The target is an alpha-D-phosphohexomutase C-terminal domain-containing protein from an Actinomycetes bacterium: MLAEITAYFKKPLSIILEDLFAKYGRRFISKRLDLELSQDKKKSLMERLKNDPPENIIDLQVNKTIDIDGVKFILEEGSWLLARPSGTEPIVRIYLETDQLGKLEDLEAYAKHLLS

The starting binder was this nanobody: EVQLVESGGGLVQPGGSLRLSCAASGVTSDIVSAGWFRQAPGKGREFVATHYKSGNSERTNYADSVKGRFTISRDNAGNSVYLQMNSLRAEDTAVYYCLFFVRKRSSPRTETPYWGQGTQVTVSS

This is the structural model for those sequences.
């Protein structure tokens, strides 16, 4: 897959990434927040996100789901949300990144209202 | 189409109380979450409280800074949300925004946020 992308664009991956950043030319902002969840709710949340992932988060389409270290949703226009359970604390850490303050506020609201 | 109207803000002395209300109109779908964020001058919006209800699942959450002082509630139809704010402090001064997440029948796997216009709460002597 990466070789096919590189061959299609006839560029190394690092250059492809630089072209994408230049195309989007936008500053991205990030936030981390903690959801306090019992161990049972933490397990249930992570199972739900892996087994029945949302098709959209707020009004942003989920383009890809990565579940190697928690569950990360890659959203349209470069935004993303990562839910990562703490191994020892009753906490799921939520990491957010997006290019607009309004979208960041919507994503935080989503996490606080719908994931916790 | 969906519109939220906030009310109940104002000026109050420290230790006082206010009750915020937010009514939704134009909602023909399920309101799965209703709650409040606030924004103090020079700061970003911060979470205050939420009430989630979908099917048999129901929960409330509060920011640590307001636990024990603020109480969120909804009416039986779920089209209005309220925030009872007691023991108010100067640091509670902010514009308070209500927020609904609506799950439409045409897009049952999407929860769409709708924000109110905000109501000012000022806690000052």
């Amino acid at each position: 897959m990466l070789a096919e992308i590189t061959a299609y664009f006839k560029k190394p991956l690092s250059i492809i990434l630089e072209d994408l950043f230049a195309k989007y030319g936008r500053r991205f902002i990030s936030k981390r927040l903690d959801l306090e969840l019992s161990q049972d709710k933490k397990k249930s949340l992570m199972e739900r996100l892996k087994n029945d992932p949302p098709e959209n988060i707020i009004d942003l389409q989920v383009n890809k789901t990565i579940d190697i270290d928690g569950v990360k949703f890659i959203l349209e226009e470069g935004s993303w949300l990562l839910a990562r359970p703490s191994g020892t604390e009753p906490i799921v850490r939520i990491y957010l990144e997006t290019d607009q303050l309004g979208k960041l506020e919507d994503l935080e609201a989503y996490a606080k209202h719908l994931l916790s | 189409e969906v519109q939220l109207v906030e009310s109940g803000g104002g000026l109050v002395q420290p230790g006082g109380s206010l009750r915020l209300s937010c009514a939704a109109s134009g909602v023909t779908s399920d309101i799965v979450s209703a709650g409040w964020f606030r924004q103090a001058p020079g700061k970003g919006r911060e979470f205050v409280a939420t009430h989630y209800k979908s099917g048999n699942s129901e929960r409330t959450n509060y920011a640590d800074s307001v636990k024990g002082r603020f109480t969120i509630s909804r009416d039986n139809a779920g089209n209005s949300v309220y925030l009872q704010m007691n023991s108010l402090r100067a640091e509670d001064t902010a514009v308070y925004y209500c927020l609904f997440f609506v799950r439409k029948r045409s897009s049952p796997r999407t929860e769409t946020p709708y924000w109110g216009q905000g109501t000012q709460v000022t806690v000052s002597s």

The site comprised a target helix running through E105, D106, A109 and H113, the chain end at S116, and a loop from D52 to I58. The nanobody met it with all three CDRs and part of its framework. Residues are numbered sequentially along each chain, not by an antibody scheme. None of these binders was made or assayed, so every structure and binding effect is a prediction.

The first round changed the nanobody by V32→L, R59→Y and L99→A, and predicted binding was far weaker. R59 had hydrogen-bonded to the target's terminal backbone, and L99 had rested against target A109 and H113. Losing either could have mattered, but the variant had no reliable modelled complex to inspect. The starting design remained the parent sequence.

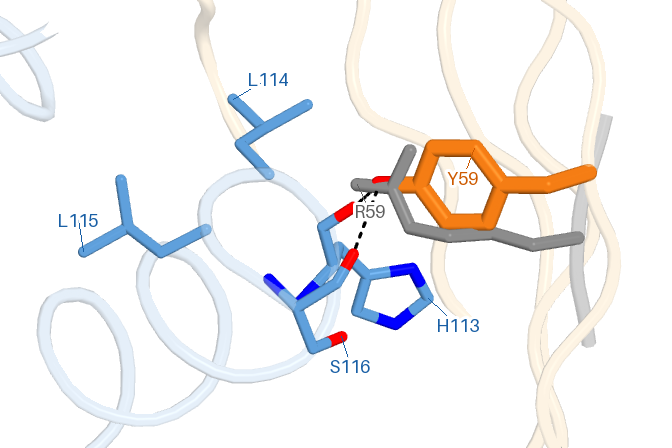
R59→Y beside target H113 to S116, with the old side chain gray, the new one orange and the target's residues blue. The close-ups each come from a single predicted structure, whose polar contacts are dashed; the description keeps to bonds found in a majority of the models.

Y52→T, T110→K and P113→L came next, giving a much better predicted binder that became the parent sequence. In CDR3, T110 had only grazed the target loop, whereas K110 lay against target N56 and formed a salt bridge with E55. Binder position 113 moved from target I58 to D106, and position 52 from target L114 to S116. A positive charge suits this acidic loop, though the gain belongs to the changes jointly.

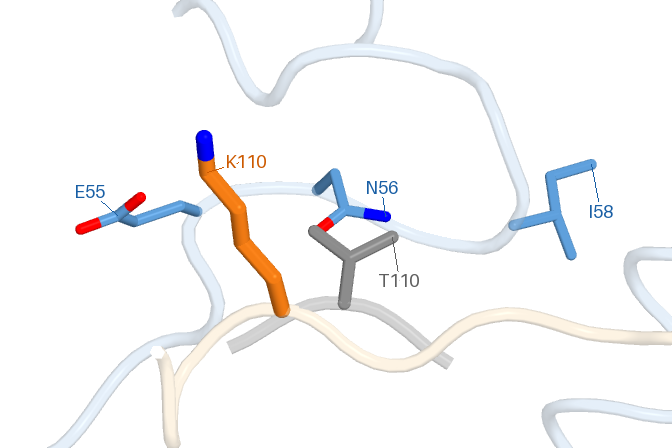
T110→K with target E55, N56 and I58.

With F101→V and K110→S, predicted binding fell sharply, and the pair was dropped. F101 had covered target A109, Y110 and H113 on the helix. Valine offers less nonpolar surface and serine cannot form the salt bridge, two plausible costs, though no credible complex emerged.

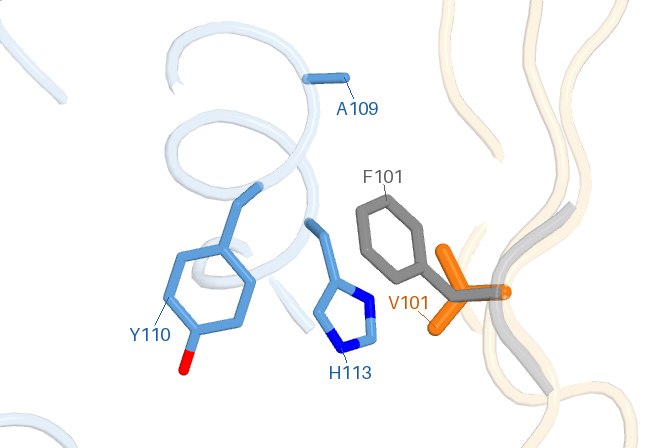
F101→V, overlaid on the parent's pose, with target A109, Y110 and H113.

R59→A with F101→Y was expected to hurt greatly and was also discarded. Alanine removed the arginine that had reached the backbone of target E36 and L115, while tyrosine added a hydroxyl to the ring on the helix. Without a dependable pose, the cause stayed open.

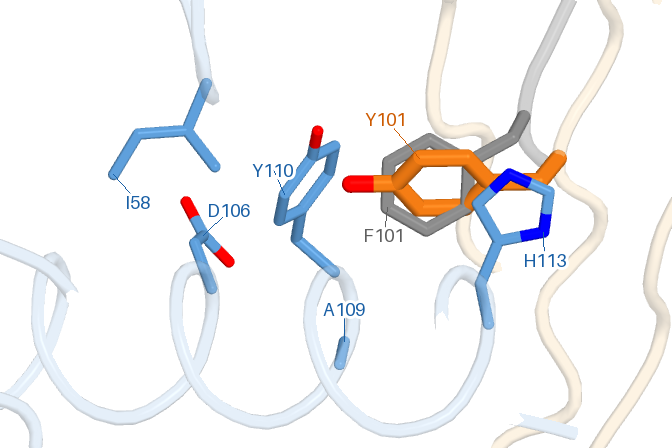
F101→Y with target I58, D106, A109, Y110 and H113.

Combining S33→L and F101→L made a far poorer predicted binder, leaving the parent sequence in place. S33, in CDR1, had hydrogen-bonded to target H113, which a leucine side chain cannot do. At binder position 101, leucine kept the hydrophobicity but not the flat ring. The variant could not be placed convincingly.

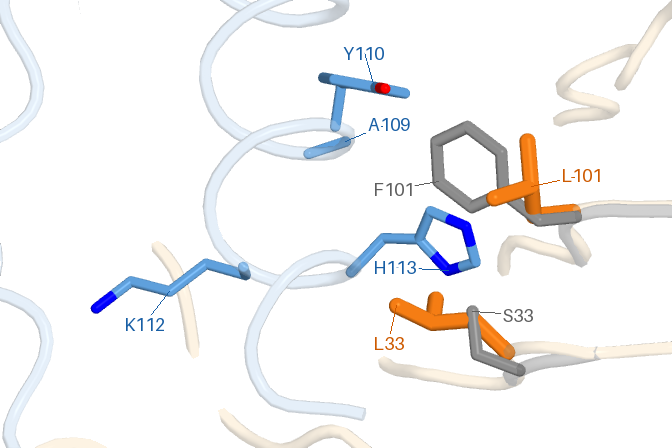
F101→L and S33→L, overlaid on the parent's pose, with target A109, Y110, K112 and H113.

The following round tried R59→S and S107→N. Predicted binding was stronger, and both were carried forward. R59 had sat close to the like charge of target K41; serine removed that pairing and hydrogen-bonded to the backbone of target S116. N107 added a hydrogen bond to target E55, where S107 had made no lasting contact. Less repulsion, a firmer hold on the loop, or both could explain the gain.

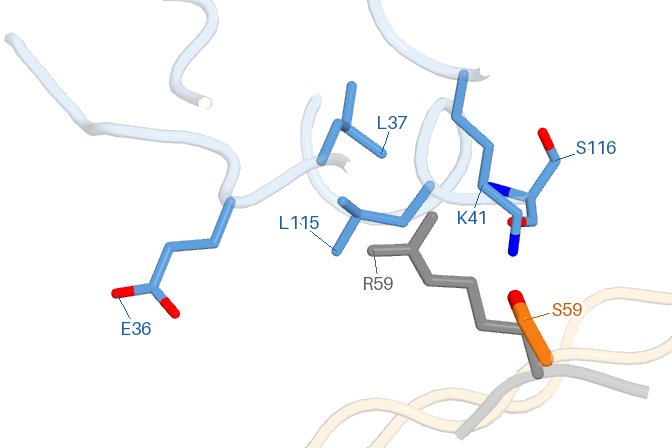
R59→S with target E36, K41, L115 and S116.

F101→Y returned alongside R109→L, yielding a much poorer predicted binder that was set aside. R109 had stretched along target D52 to E55, with a salt bridge to D52 and a backbone hydrogen bond to E55. Leucine is shorter and uncharged, so it probably suited this loop badly, although no trustworthy pose was found.

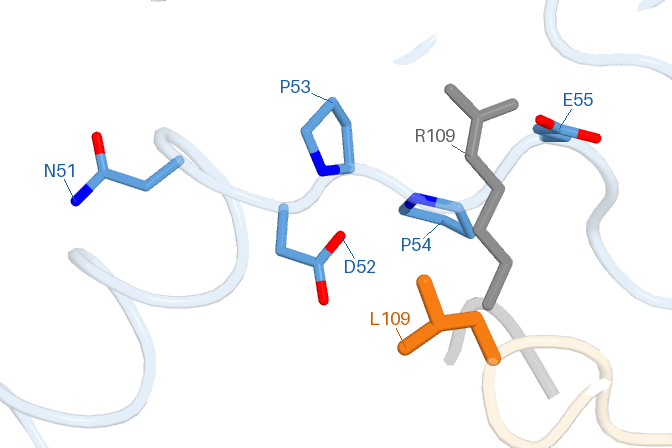
R109→L with target N51 to E55.

After T50→Y and L113→Y, predicted binding was weaker, so the parent sequence stood. Y50 pressed against target K112 and H113, where threonine had merely brushed K112. Y113 kept leucine's contact with target D106, added a hydrogen bond to it, and reached I58 and D59. Binder F37 and N61 lost their packing on target E108 and L115, respectively. The larger rings may have disturbed the fit, but the contacts do not clearly explain the decline.

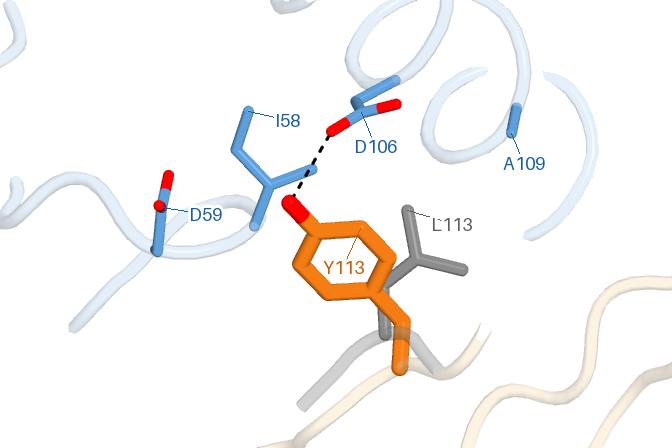
L113→Y with target I58, D59, D106 and A109.

S33→Q and S59→Y together were expected to hurt substantially and were not kept. Both serines had made hydrogen bonds, to target H113 and the S116 backbone respectively. Their replacements can also hydrogen-bond but need more room, so crowding may explain the lack of a reliable complex.

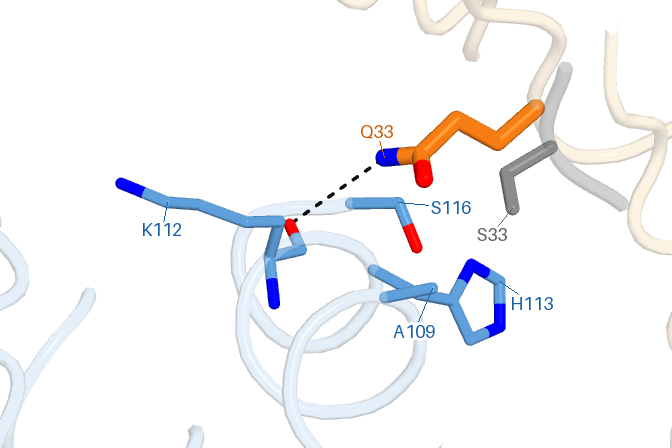
S33→Q with target A109, K112, H113 and S116.

T50→R, N107→L and R109→Y left predicted binding far weaker and were rejected. The two CDR3 changes removed the side chains that bonded to target E55 and D52, and R50 introduced a positive charge at a position near target K112. With the pose uncertain, any of these might have been responsible.

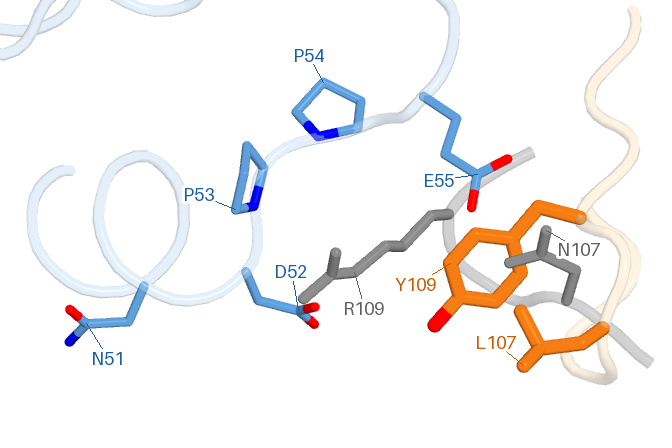
R109→Y and N107→L, overlaid on the parent's pose, with target N51 to E55.

Pairing F101→L with R109→M produced a much poorer predicted binder, and the parent sequence was retained. Methionine is long and flexible like arginine but cannot form a salt bridge with target D52. The ring against the target helix went too, and the model settled on no clear arrangement.

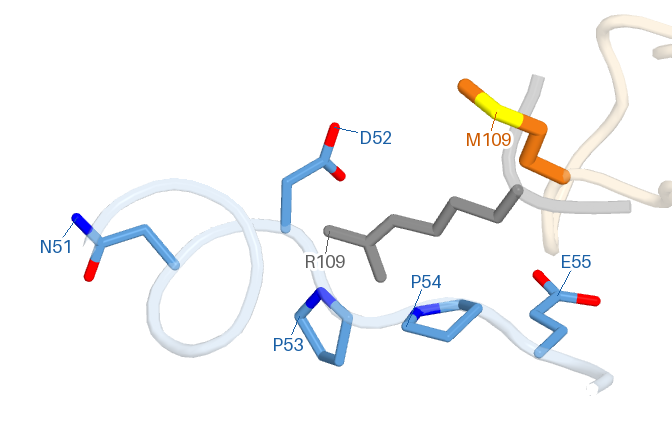
R109→M, overlaid on the parent's pose, with target N51 to E55.

For S33→K and T112→S, predicted binding was again much weaker, and neither was adopted. Binder T112 had no persistent target contact, which casts more suspicion on replacing the small partner of target H113 with a long, charged lysine. No dependable complex was available to check this.

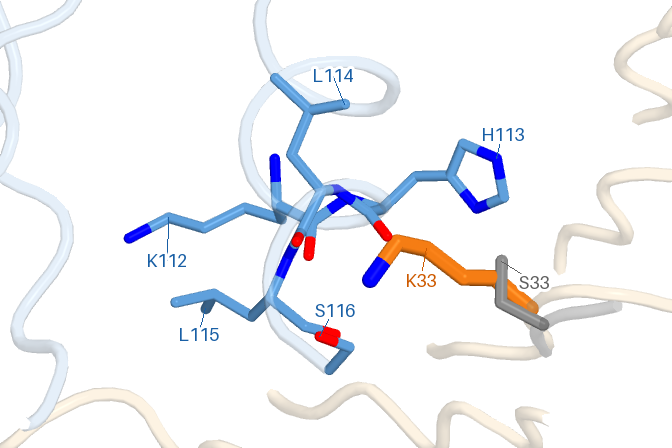
S33→K, overlaid on the parent's pose, with target K112 to S116.

F101→T with E111→N was expected to hurt heavily and went no further. Binder E111 had hydrogen-bonded to target H113 and, through its backbone, to N56, linking helix and loop. Both replacements shortened side chains that touched the histidine, perhaps why no convincing pose resulted.

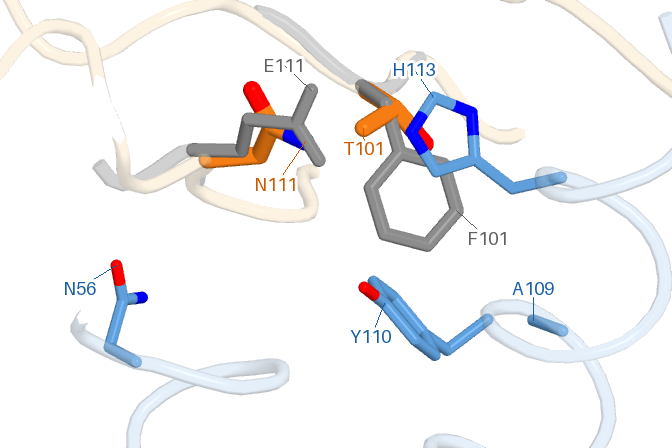
E111→N and F101→T, overlaid on the parent's pose, with target N56, A109, Y110 and H113.

T52→V and S54→D in CDR2 were expected to help, and this variant became the parent sequence. T52 had touched target S116 and hydrogen-bonded to the L115 backbone. Valine, similar in shape but nonpolar, gave up that bond and nestled against target H113, L115 and S116, while binder S33 regained its packing on H113. Position 54 made no stable contact before or after, so closer packing is the likelier explanation, though valine was not tested alone.

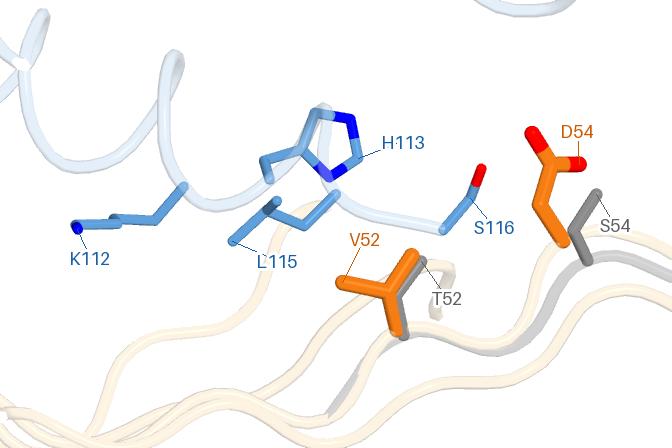
T52→V and S54→D with target K112, H113, L115 and S116.

S59→G plus F101→V gave far weaker predicted binding and was discarded. G59 lost serine's hydrogen bond to the target L115 backbone and only skimmed S116. V101 still touched target H113 but no longer reached A109 or Y110, suggesting that valine was too small to span the helix face.

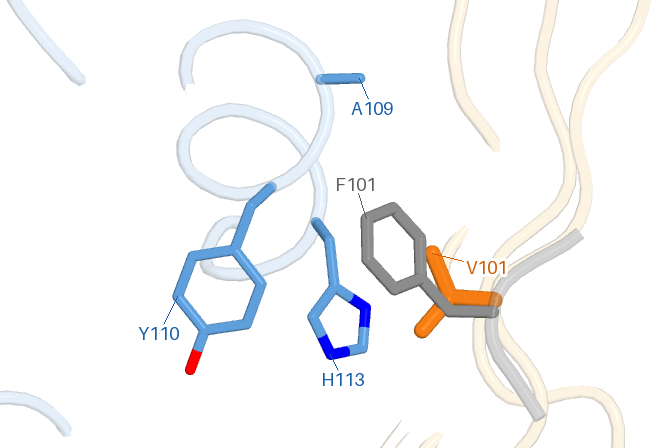
F101→V with target A109, Y110 and H113.

A variant carrying S33→P and L113→Y was a far poorer predicted binder and did not replace the parent sequence. Proline removed the hydroxyl that bonded to target H113 and constrained the CDR1 backbone, while tyrosine added bulk at a position facing target D106. The complex was too uncertain to separate these effects.

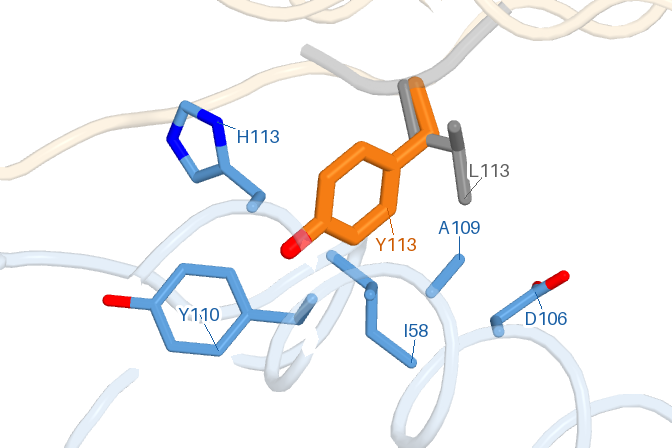
L113→Y, overlaid on the parent's pose, with target I58, D106, A109, Y110 and H113.

E58→K and E111→Y weakened predicted binding greatly and were not retained. Binder E58 had only grazed target K41, and K58 held no contact. Y111 leaned on target L114 but lost glutamate's hydrogen bonds to N56 and H113. Binder T50 gained a bond to H113, but binder V32, V52 and S59 each lost packing, so the new contacts apparently did not compensate.

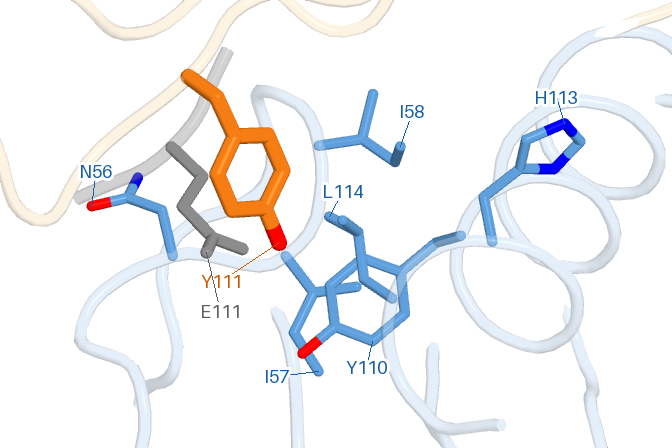
E111→Y with target N56, I58, H113 and L114.

The best design overall carried Y52→V, S54→D, R59→S, S107→N, T110→K and P113→L. It had a confidently modelled interface and was a far better predicted binder than the start: EVQLVESGGGLVQPGGSLRLSCAASGVTSDIVSAGWFRQAPGKGREFVATHVKDGNSESTNYADSVKGRFTISRDNAGNSVYLQMNSLRAEDTAVYYCLFFVRKRSNPRKETLYWGQGTQVTVSS

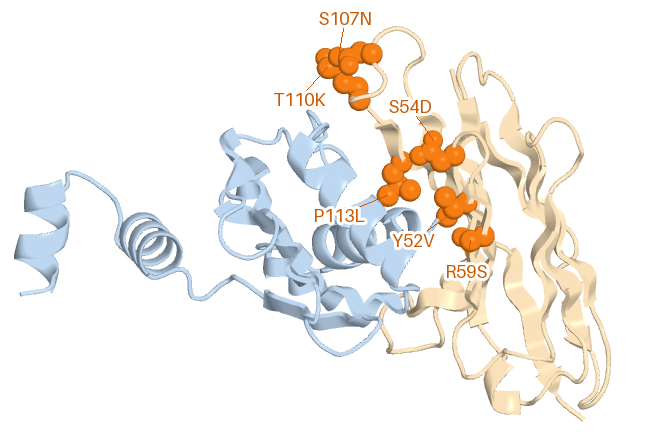
The whole final complex, with the target pale blue, the binder pale orange and side chains that differ from the start as orange spheres.

Because changes always came in groups, the preferences at single positions are inferences. On the target helix, the predictions favor binder F101 across A109, Y110 and H113, with the small hydroxyl of S33 and the carboxylate of E111 bonding to that histidine. Binder L113 and framework residues F37, R45, F47 and W115 line the rest of the helix. For the acidic target loop, they favor positive or hydrogen-bonding side chains: binder R109 at D52, and N107 and K110 at E55. At the target's chain end, they favor compact residues, a nonpolar V52 and a polar S59 on the binder. They argue against replacing binder S33, F101, R109 or E111, against large side chains at binder positions 50 and 59 or tyrosine at 113, and possibly against a positive charge near target K41.